Mutations in a nanobody against a DUF2199 domain-containing protein

Target, a DUF2199 domain-containing protein: MRRCHCCGDELDDKNLRWEYEFPDELVDDQDEITYRSRSVILSASGSFLRCIAPIRLDNGSIARFSIWVAILDDVKRVMAAGRAGGDAWASLKFTGVLANRLRPWPAIYRPVVSVAVSEPDLVPLLVGSRDPHMLDVLTHVWPHADVVRQREQHG

Starting nanobody, numbered sequentially along the chain: EVQLLESGGGEVQPGGSLRLSCAASGFTVSTSVMSWYRQAPGKQREWVSVIGIRGPTSYAESVKGRFTISRDNAKNTLYLQMSSLRAEDTAVYYCVREVFYLDSIFGTIKLYWGQGTLVTVKP

A model of the two together, with the target as the first chain:
Amino acid sequence: MRRCHCCGDELDDKNLRWEYEFPDELVDDQDEITYRSRSVILSASGSFLRCIAPIRLDNGSIARFSIWVAILDDVKRVMAAGRAGGDAWASLKFTGVLANRLRPWPAIYRPVVSVAVSEPDLVPLLVGSRDPHMLDVLTHVWPHADVVRQREQHG
Amino acid sequence: EVQLLESGGGEVQPGGSLRLSCAASGFTVSTSVMSWYRQAPGKQREWVSVIGIRGPTSYAESVKGRFTISRDNAKNTLYLQMSSLRAEDTAVYYCVREVFYLDSIFGTIKLYWGQGTLVTVKP
């Protein structure tokens, strides 16, 4: 069991996990959803895949934001890869728009992100962004206390 | 079989340089999240650097500007170039593969560790 160096609190995996139930634009417009699963939402306003944004913390932990990405290019290819699984899934890469505003970084709105899967049993990860602020979020080390505190305010 | 084999550690004078290597087998380095961790005697393991699937790199503040993470896709090998070494850099350095399994909406994190290579910075 690992404790936070700066605050002494027990580092619990539950405090390192964040879930966004819907793309932000669909929270009040769920009538527009035509298909919904754990990992996919199809709607009149877009097609979304649940992805993971891994965020590095200064205590060595990795916070995981489970978020929705609006698919920009080749929706049919992305959905076909999800249905096929295996090597088609493992080779999946695409560009999309992050459809959730992350509480610790409220000023970042709809950044363009890159998503990749690398093996058949792995999640689609946010691996980059052409938005420099979102790229900083993905590549910098963040104070764990600030990020964990914002999770509790989220829910 | 997945293997991570570190090399390149040794003794070095303050201000010196070393390059650590991690030869990987059983998976592809260029499509993995790869990192370096270190553990000084009597201390907890600490993260040092990471290189992401699309190539972005990040560094712990204590090594930023002095250490460079890289990889050679043809050799399936991860590197850590260490420069301006200081006594506090003395540690066992570990090559790590970071994996996020599709077993929930969050992804279970699994870290796969090498055996480590010792770096000693001597006065």
């Amino acid at each position: 069991m690992r404790r936070c160096h700066c605050c002494g609190d027990e580092l619990d995996d539950k405090n390192l996990r964040w879930e966004y139930e819907f793309p932000d634009e669909l929270v009040d417009d769920q009538d527009e959803i035509t298909y919904r699963s754990r990992s996919v939402i199809l709607s009149a306003s877009g097609s979304f895949l649940r992805c993971i944004a891994p965020i590095r913390l200064d205590n060595g932990s990795i916070a995981r934001f489970s978020i929705w990405v609006a698919i920009l290019d080749d929706v049919k290819r992305v959905m076909a890869a999800g249905r096929a699984g295996g090597d088609a899934w493992a080779s999946l890469k695409f560009t999309g728009v992050l459809a959730n505003r992350l509480r610790p970084w409220p000023a970042i709105y709809r950044p363009v992100v890159s998503v990749a899967v690398s093996e058949p049993d792995l999640v689609p990860l946010l691996v980059g962004s052409r938005d420099p602020h979102m790229l900083d979020v993905l590549t910098h080390v963040w104070p764990h206390a600030d990020v964990v505190r914002q999770r509790e305010q989220h829910g | 079989e997945v293997q991570l084999l570190e090399s390149g550690g040794g003794e070095v004078q303050p201000g010196g340089s070393l390059r650590l290597s991690c030869a990987a087998s059983g998976f592809t380095v260029s499509t993995s999240v790869m990192s370096w961790y270190r553990q000084a005697p009597g201390k907890q393991r600490e993260w040092v650097s990471v290189i992401g699937i699309r190539g972005p790199t990040s560094y712990a503040e204590s090594v930023k500007g002095r250490f460079t993470i890289s990889r050679d896709n043809a050799k399936n090998t991860l590197y850590l170039q260490m420069s301006s070494l200081r006594a506090e850099d003395t540690a066992v350095y570990y090559c790590v593969r970071e994996v996020f399994y599709l077993d929930s909406i969050f992804g279970t994190i699994k870290l796969y560790w090498g055996q480590g290579t010792l770096v000693t910075v001597k006065p």

All structures and effects on binding were computed predictions, not measurements.

1. Introducing P56L into the binder sharply lowered its predicted affinity for the target. Pro56, in CDR2, had rested against Thr139 in a target helix. The leucine mutant could not be placed reliably on the target, so its contacts offered no explanation. The starting sequence remained the working design.

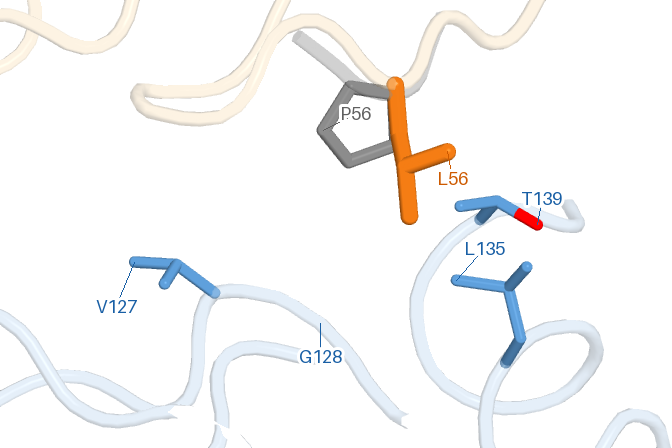
P56L overlaid on the earlier pose near target Leu135 and Thr139, with the old side chain gray, the new one orange and target residues blue. Throughout, dashed lines are the polar contacts of just the one model drawn; the discussion ignores those that don't recur across predictions.

2. The I105S mutant was predicted to bind far more weakly. In CDR3, Ile105 had lain against target Glu19, Arg38 and Arg50, with a hydrogen bond from its backbone to target Ser66. No dependable complex emerged with serine, which was probably too small and polar to cover the hydrocarbon stems of those charged side chains.

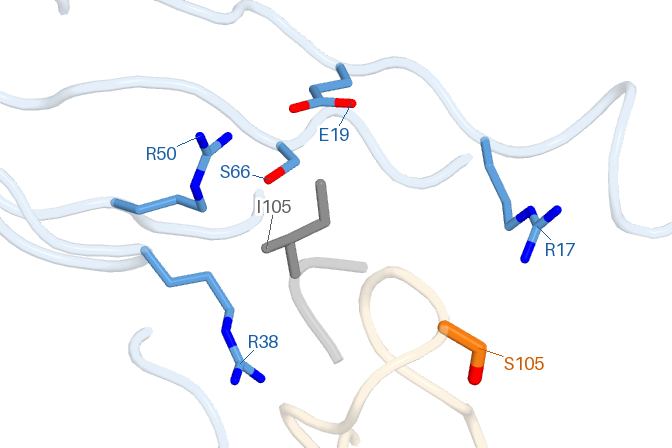
I105S overlaid on the earlier pose, with target Glu19, Arg38, Arg50 and Ser66.

3. With Y59W, the computed affinity fell. Tyr59 in CDR2 had only grazed target Val141, and the tryptophan mutant's placement was uncertain. So slight a contact did not account for the loss.

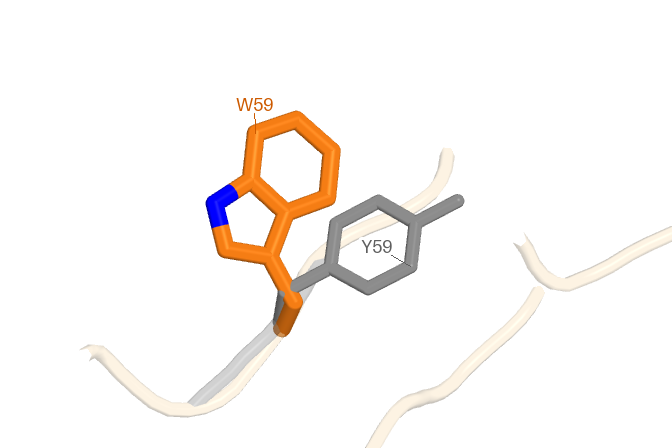
Y59W overlaid on the earlier pose, with no target residue close enough to draw.

4. I53L was expected to make the binder looser than the working design. Ile53 in CDR2 had sat against Val127 on a target strand, whereas the mutant had no clear binding mode. Leucine is similarly hydrophobic but branches farther from the backbone, which suggested that shape mattered here.

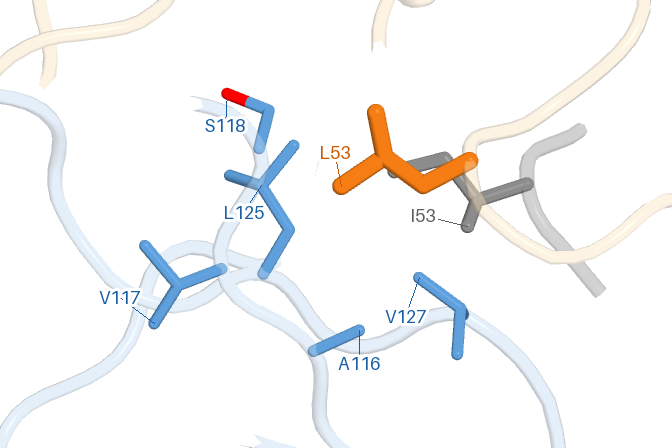
I53L beside target Ala116, Leu125 and Val127.

5. In the modelled complex, I109Y was a strongly affinity-reducing change. Ile109 in CDR3 had fitted against Ile62 and Arg64 on a target strand. A tyrosine ring may have been too bulky for that spot, although the mutant's structure was too uncertain to show a clash.

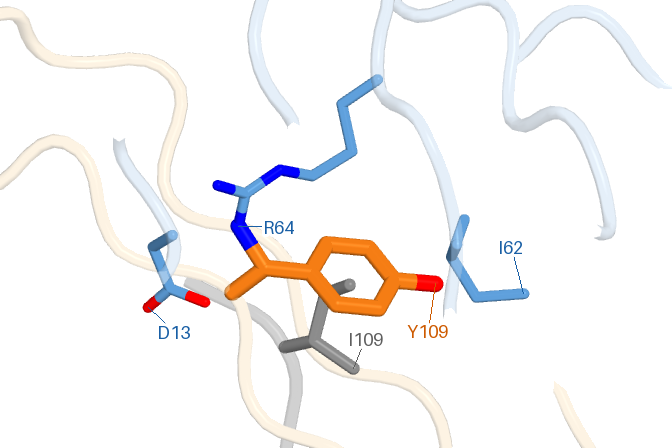
I109Y with target Asp13, Ile62 and Arg64.

6. Introducing F100Y greatly lowered the predicted affinity. Phe100 in CDR3 had contacted a largely nonpolar patch formed by target Pro54, Ile62, Arg64 and Leu125, and its backbone had hydrogen-bonded to that of target Val123. Tyrosine adds only a hydroxyl, and without a trustworthy structure the reason for its cost in this sequence stayed unclear.

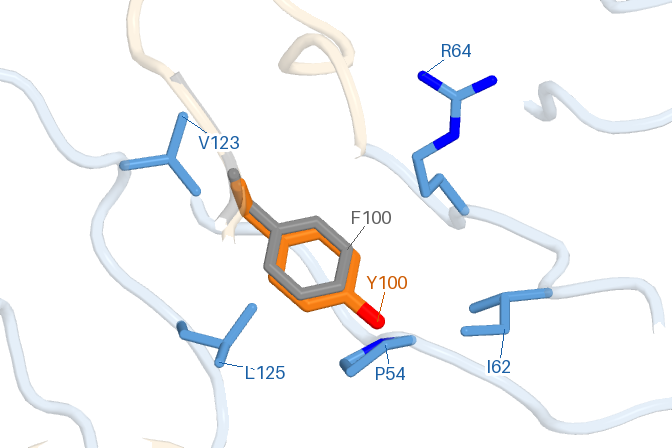
F100Y among target Pro54, Ile62, Arg64, Val123 and Leu125.

7. The prediction for R54K was a steep drop in affinity. Arg54 in CDR2 had leaned on target Val127 without forming a salt bridge to the target, and the lysine mutant found no convincing fit. Keeping the positive charge was evidently not enough, but the contacts revealed no more than that.

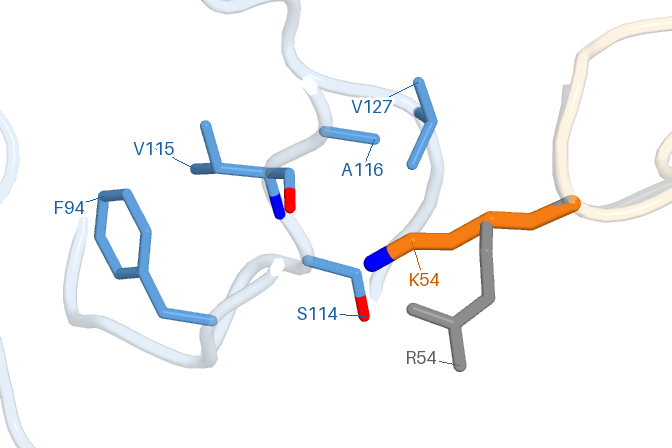
R54K overlaid on the earlier pose, near target Phe94, Ala116 and Val127.

8. With T57Y, the modelled affinity declined. Thr57 in CDR2 had only brushed target Thr139, and the tyrosine mutant could not be positioned with confidence. With so little contact to lose, the cause may have lain in the conformation of the binder's own loop.

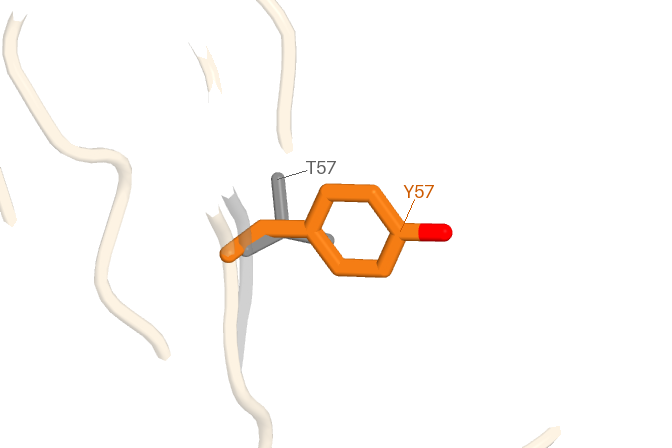
T57Y overlaid on the earlier pose, with no target residue near enough to show.

9. L102R was predicted to make the binder tighter, and the mutant became the working design. Like leucine, the new CDR3 arginine lay against target Trp89, Leu122 and Val123 and shared a backbone hydrogen bond with target Asp121. The unchanged contacts did not explain the gain. Possibly its long stem stood in for leucine while its charge suited the nearby aspartate.

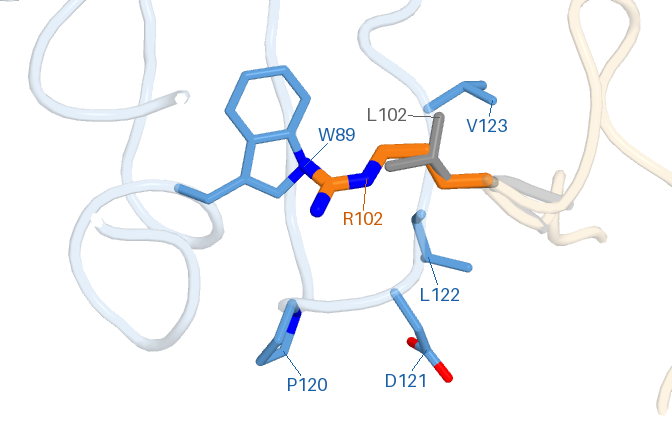
L102R with target Trp89, Asp121, Leu122 and Val123.

10. Together, S58T and F100Y were an affinity-enhancing change in the computed complex, and both were carried forward. In CDR2, Thr58 kept serine's hydrogen bond to the backbone of target Thr139 and, with its extra methyl group, packed against target Thr139 and His140. Binder Tyr100 retained target Pro54, Arg64 and Leu125 and the backbone bond to Val123, but no longer packed against Ile62 or Val123. F100Y alone had fared badly in mutant 6, so Thr58 or Arg102 may have helped the binder accommodate it. Neither mutation could be credited separately.

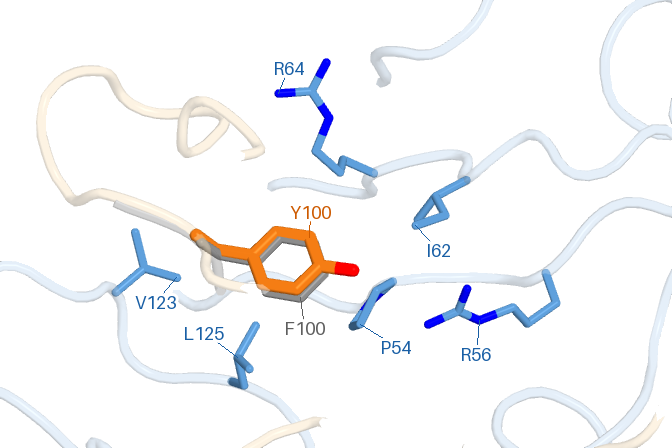
F100Y with target Pro54, Arg56, Arg64, Val123 and Leu125.

11. Introducing Y101P and F106W into CDR3 severely lowered the predicted affinity. Tyr101 had covered target Asp121 and Leu122, and Phe106 had met target Arg17, Trp18, Glu19 and Ser66. The double mutant gave no reliable complex. Proline might have distorted the backbone between two hydrogen-bonded neighbours, or tryptophan might have overfilled its site, but the effects could not be separated.

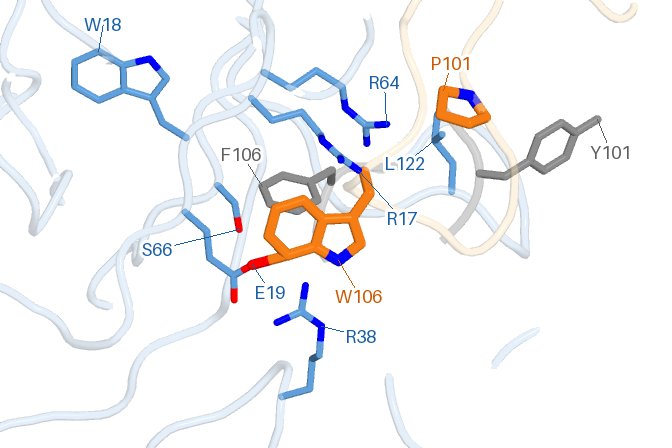
Y101P and F106W with target Arg17, Trp18, Glu19, Ser66 and Leu122.

12. For R102F, the computed affinity was far lower. In the working design, Arg102 had touched target Trp89, Asp121, Leu122 and Val123 and hydrogen-bonded to the target backbone at Pro120 and Asp121. The phenylalanine mutant had no well-defined placement. Since leucine had also fitted here, the rigid ring seemed a likelier problem than the lost charge alone.

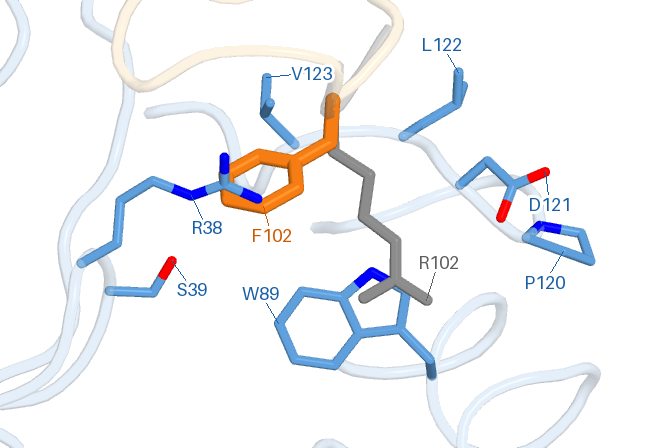
R102F near target Trp89, Pro120, Asp121, Leu122 and Val123.

13. With T57D, the predicted affinity fell. Threonine's glancing contact with target Thr139 gave way to an aspartate with no steady partner. Nearby, binder Pro56 gained a contact with target Leu135, while binder Thr58 lost one with target His140. Together with T57Y, this suggested that threonine helped to position its CDR2 neighbours.

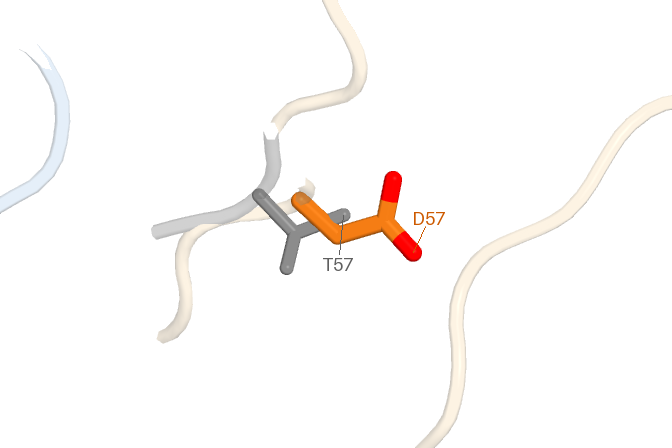
T57D, with no target residue close enough to draw.

14. I109E was expected to make the binder much looser. Isoleucine's packing against target Ile62 and Arg64 was replaced by no credible arrangement, even though glutamate could in principle pair with arginine. As with I109Y, the result pointed to a preference for a compact, nonpolar side chain.

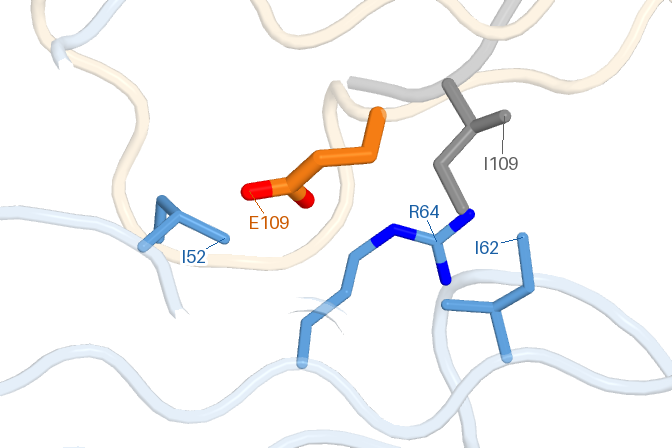
I109E beside target Ile52, Ile62 and Arg64.

15. In the modelled complex, R54G was an affinity-enhancing change, and it joined the working design. Glycine scarcely reached target Val127, where arginine had packed, and binder Arg102 lost its contact with target Val123. Lost contacts did not explain a gain. Given the result with lysine, the loop may have benefited from shedding a long, charged side chain or from glycine's backbone freedom.

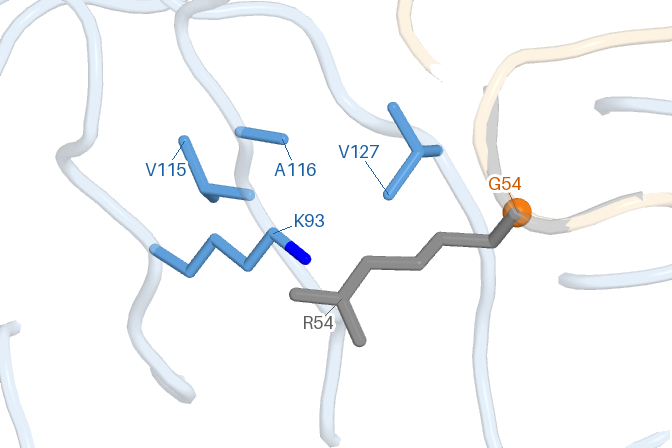
R54G near target Lys93, Val115, Ala116 and Val127.

16. Introducing P56L into this working design raised its predicted affinity, and the mutation was kept. Proline had touched target Leu135 and Thr139, and leucine held both while also reaching target Leu138, plausibly covering more of the helix's hydrophobic face. The same mutation had been very costly in mutant 1, so its effect depended on the surrounding sequence. Binder Gly54 or Thr58 may have let the loop accept it, though no mutant isolated the cause.

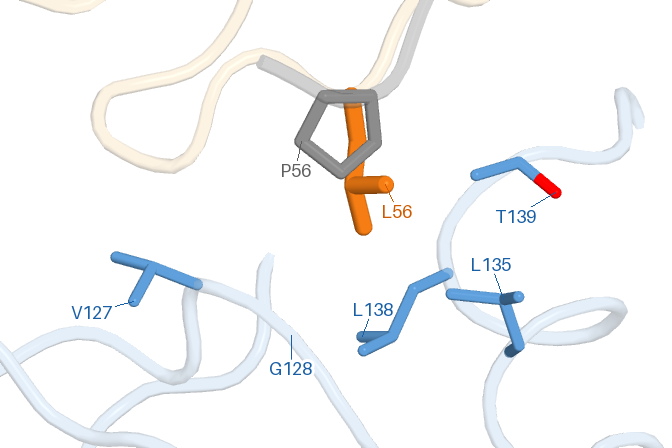
P56L with target Leu135, Leu138 and Thr139.

17. The prediction for R102A was about level with the working design, which kept its arginine. Alanine preserved the backbone bond to target Asp121 and the contacts with target Leu122 and Val123, but gave up packing against Trp89 and Asp121. In this background, the long side chain and its charge appeared dispensable.

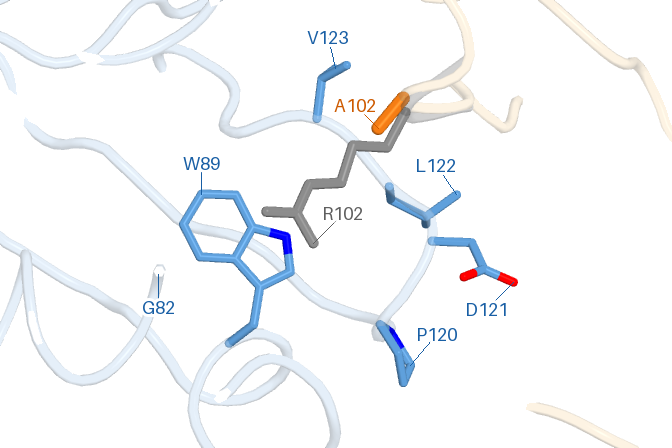
R102A with target Trp89, Asp121, Leu122 and Val123.

18. With Y101L, the computed affinity stayed about where it was, and tyrosine was retained. Its ring had rested on target Asp121 and Leu122, whereas leucine only skimmed these residues and Val123. That packing therefore seemed to contribute little.

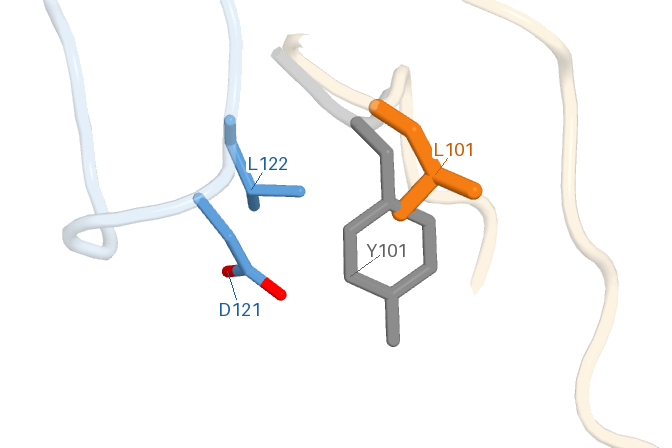
Y101L beside target Asp121 and Leu122.

The best design overall was mutant 16, carrying R54G, P56L, S58T, F100Y and L102R. It was predicted to bind far better than the starting nanobody, with a confidently modelled interface.

Final sequence: EVQLLESGGGEVQPGGSLRLSCAASGFTVSTSVMSWYRQAPGKQREWVSVIGIGGLTTYAESVKGRFTISRDNAKNTLYLQMSSLRAEDTAVYYCVREVYYRDSIFGTIKLYWGQGTLVTVKP

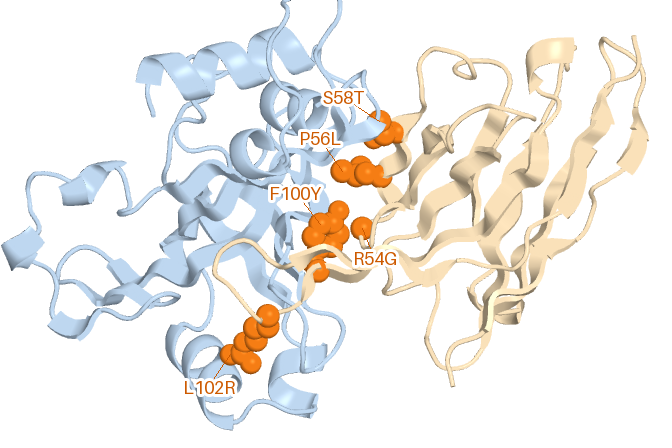
The whole final complex, with the target pale blue, the binder pale orange and the side chains that differ from the start as orange spheres.

For this target, the predictions favored a CDR3 whose backbone at positions 100 and 102 hydrogen-bonded to target Val123 and Asp121. Around it, they favored an aromatic ring at binder position 100 and isoleucines at 105 and 109, with Phe106 retained against the target's strands. Side chains at 101 and 102 were more negotiable, since leucine and alanine, respectively, were tolerated. Salt bridges from binder Arg97 to target Glu119 and from binder Glu98 to target Arg56 were present in both the starting and final designs, but were never tested.

In CDR2, the predictions favored Ile53 against target Val127, glycine at 54 and threonine at 57, along with Leu56 on the target helix and Thr58 bonded to the backbone of target Thr139. They disfavored serine at binder position 105, tyrosine or glutamate at 109, phenylalanine at 102, and Pro101 combined with Trp106. Tyrosine or aspartate at 57 also fared poorly, as did the seemingly mild I53L, R54K and Y59W. Binder Leu56 and Tyr100 were favored only alongside other mutations, so neither should be transferred on its own.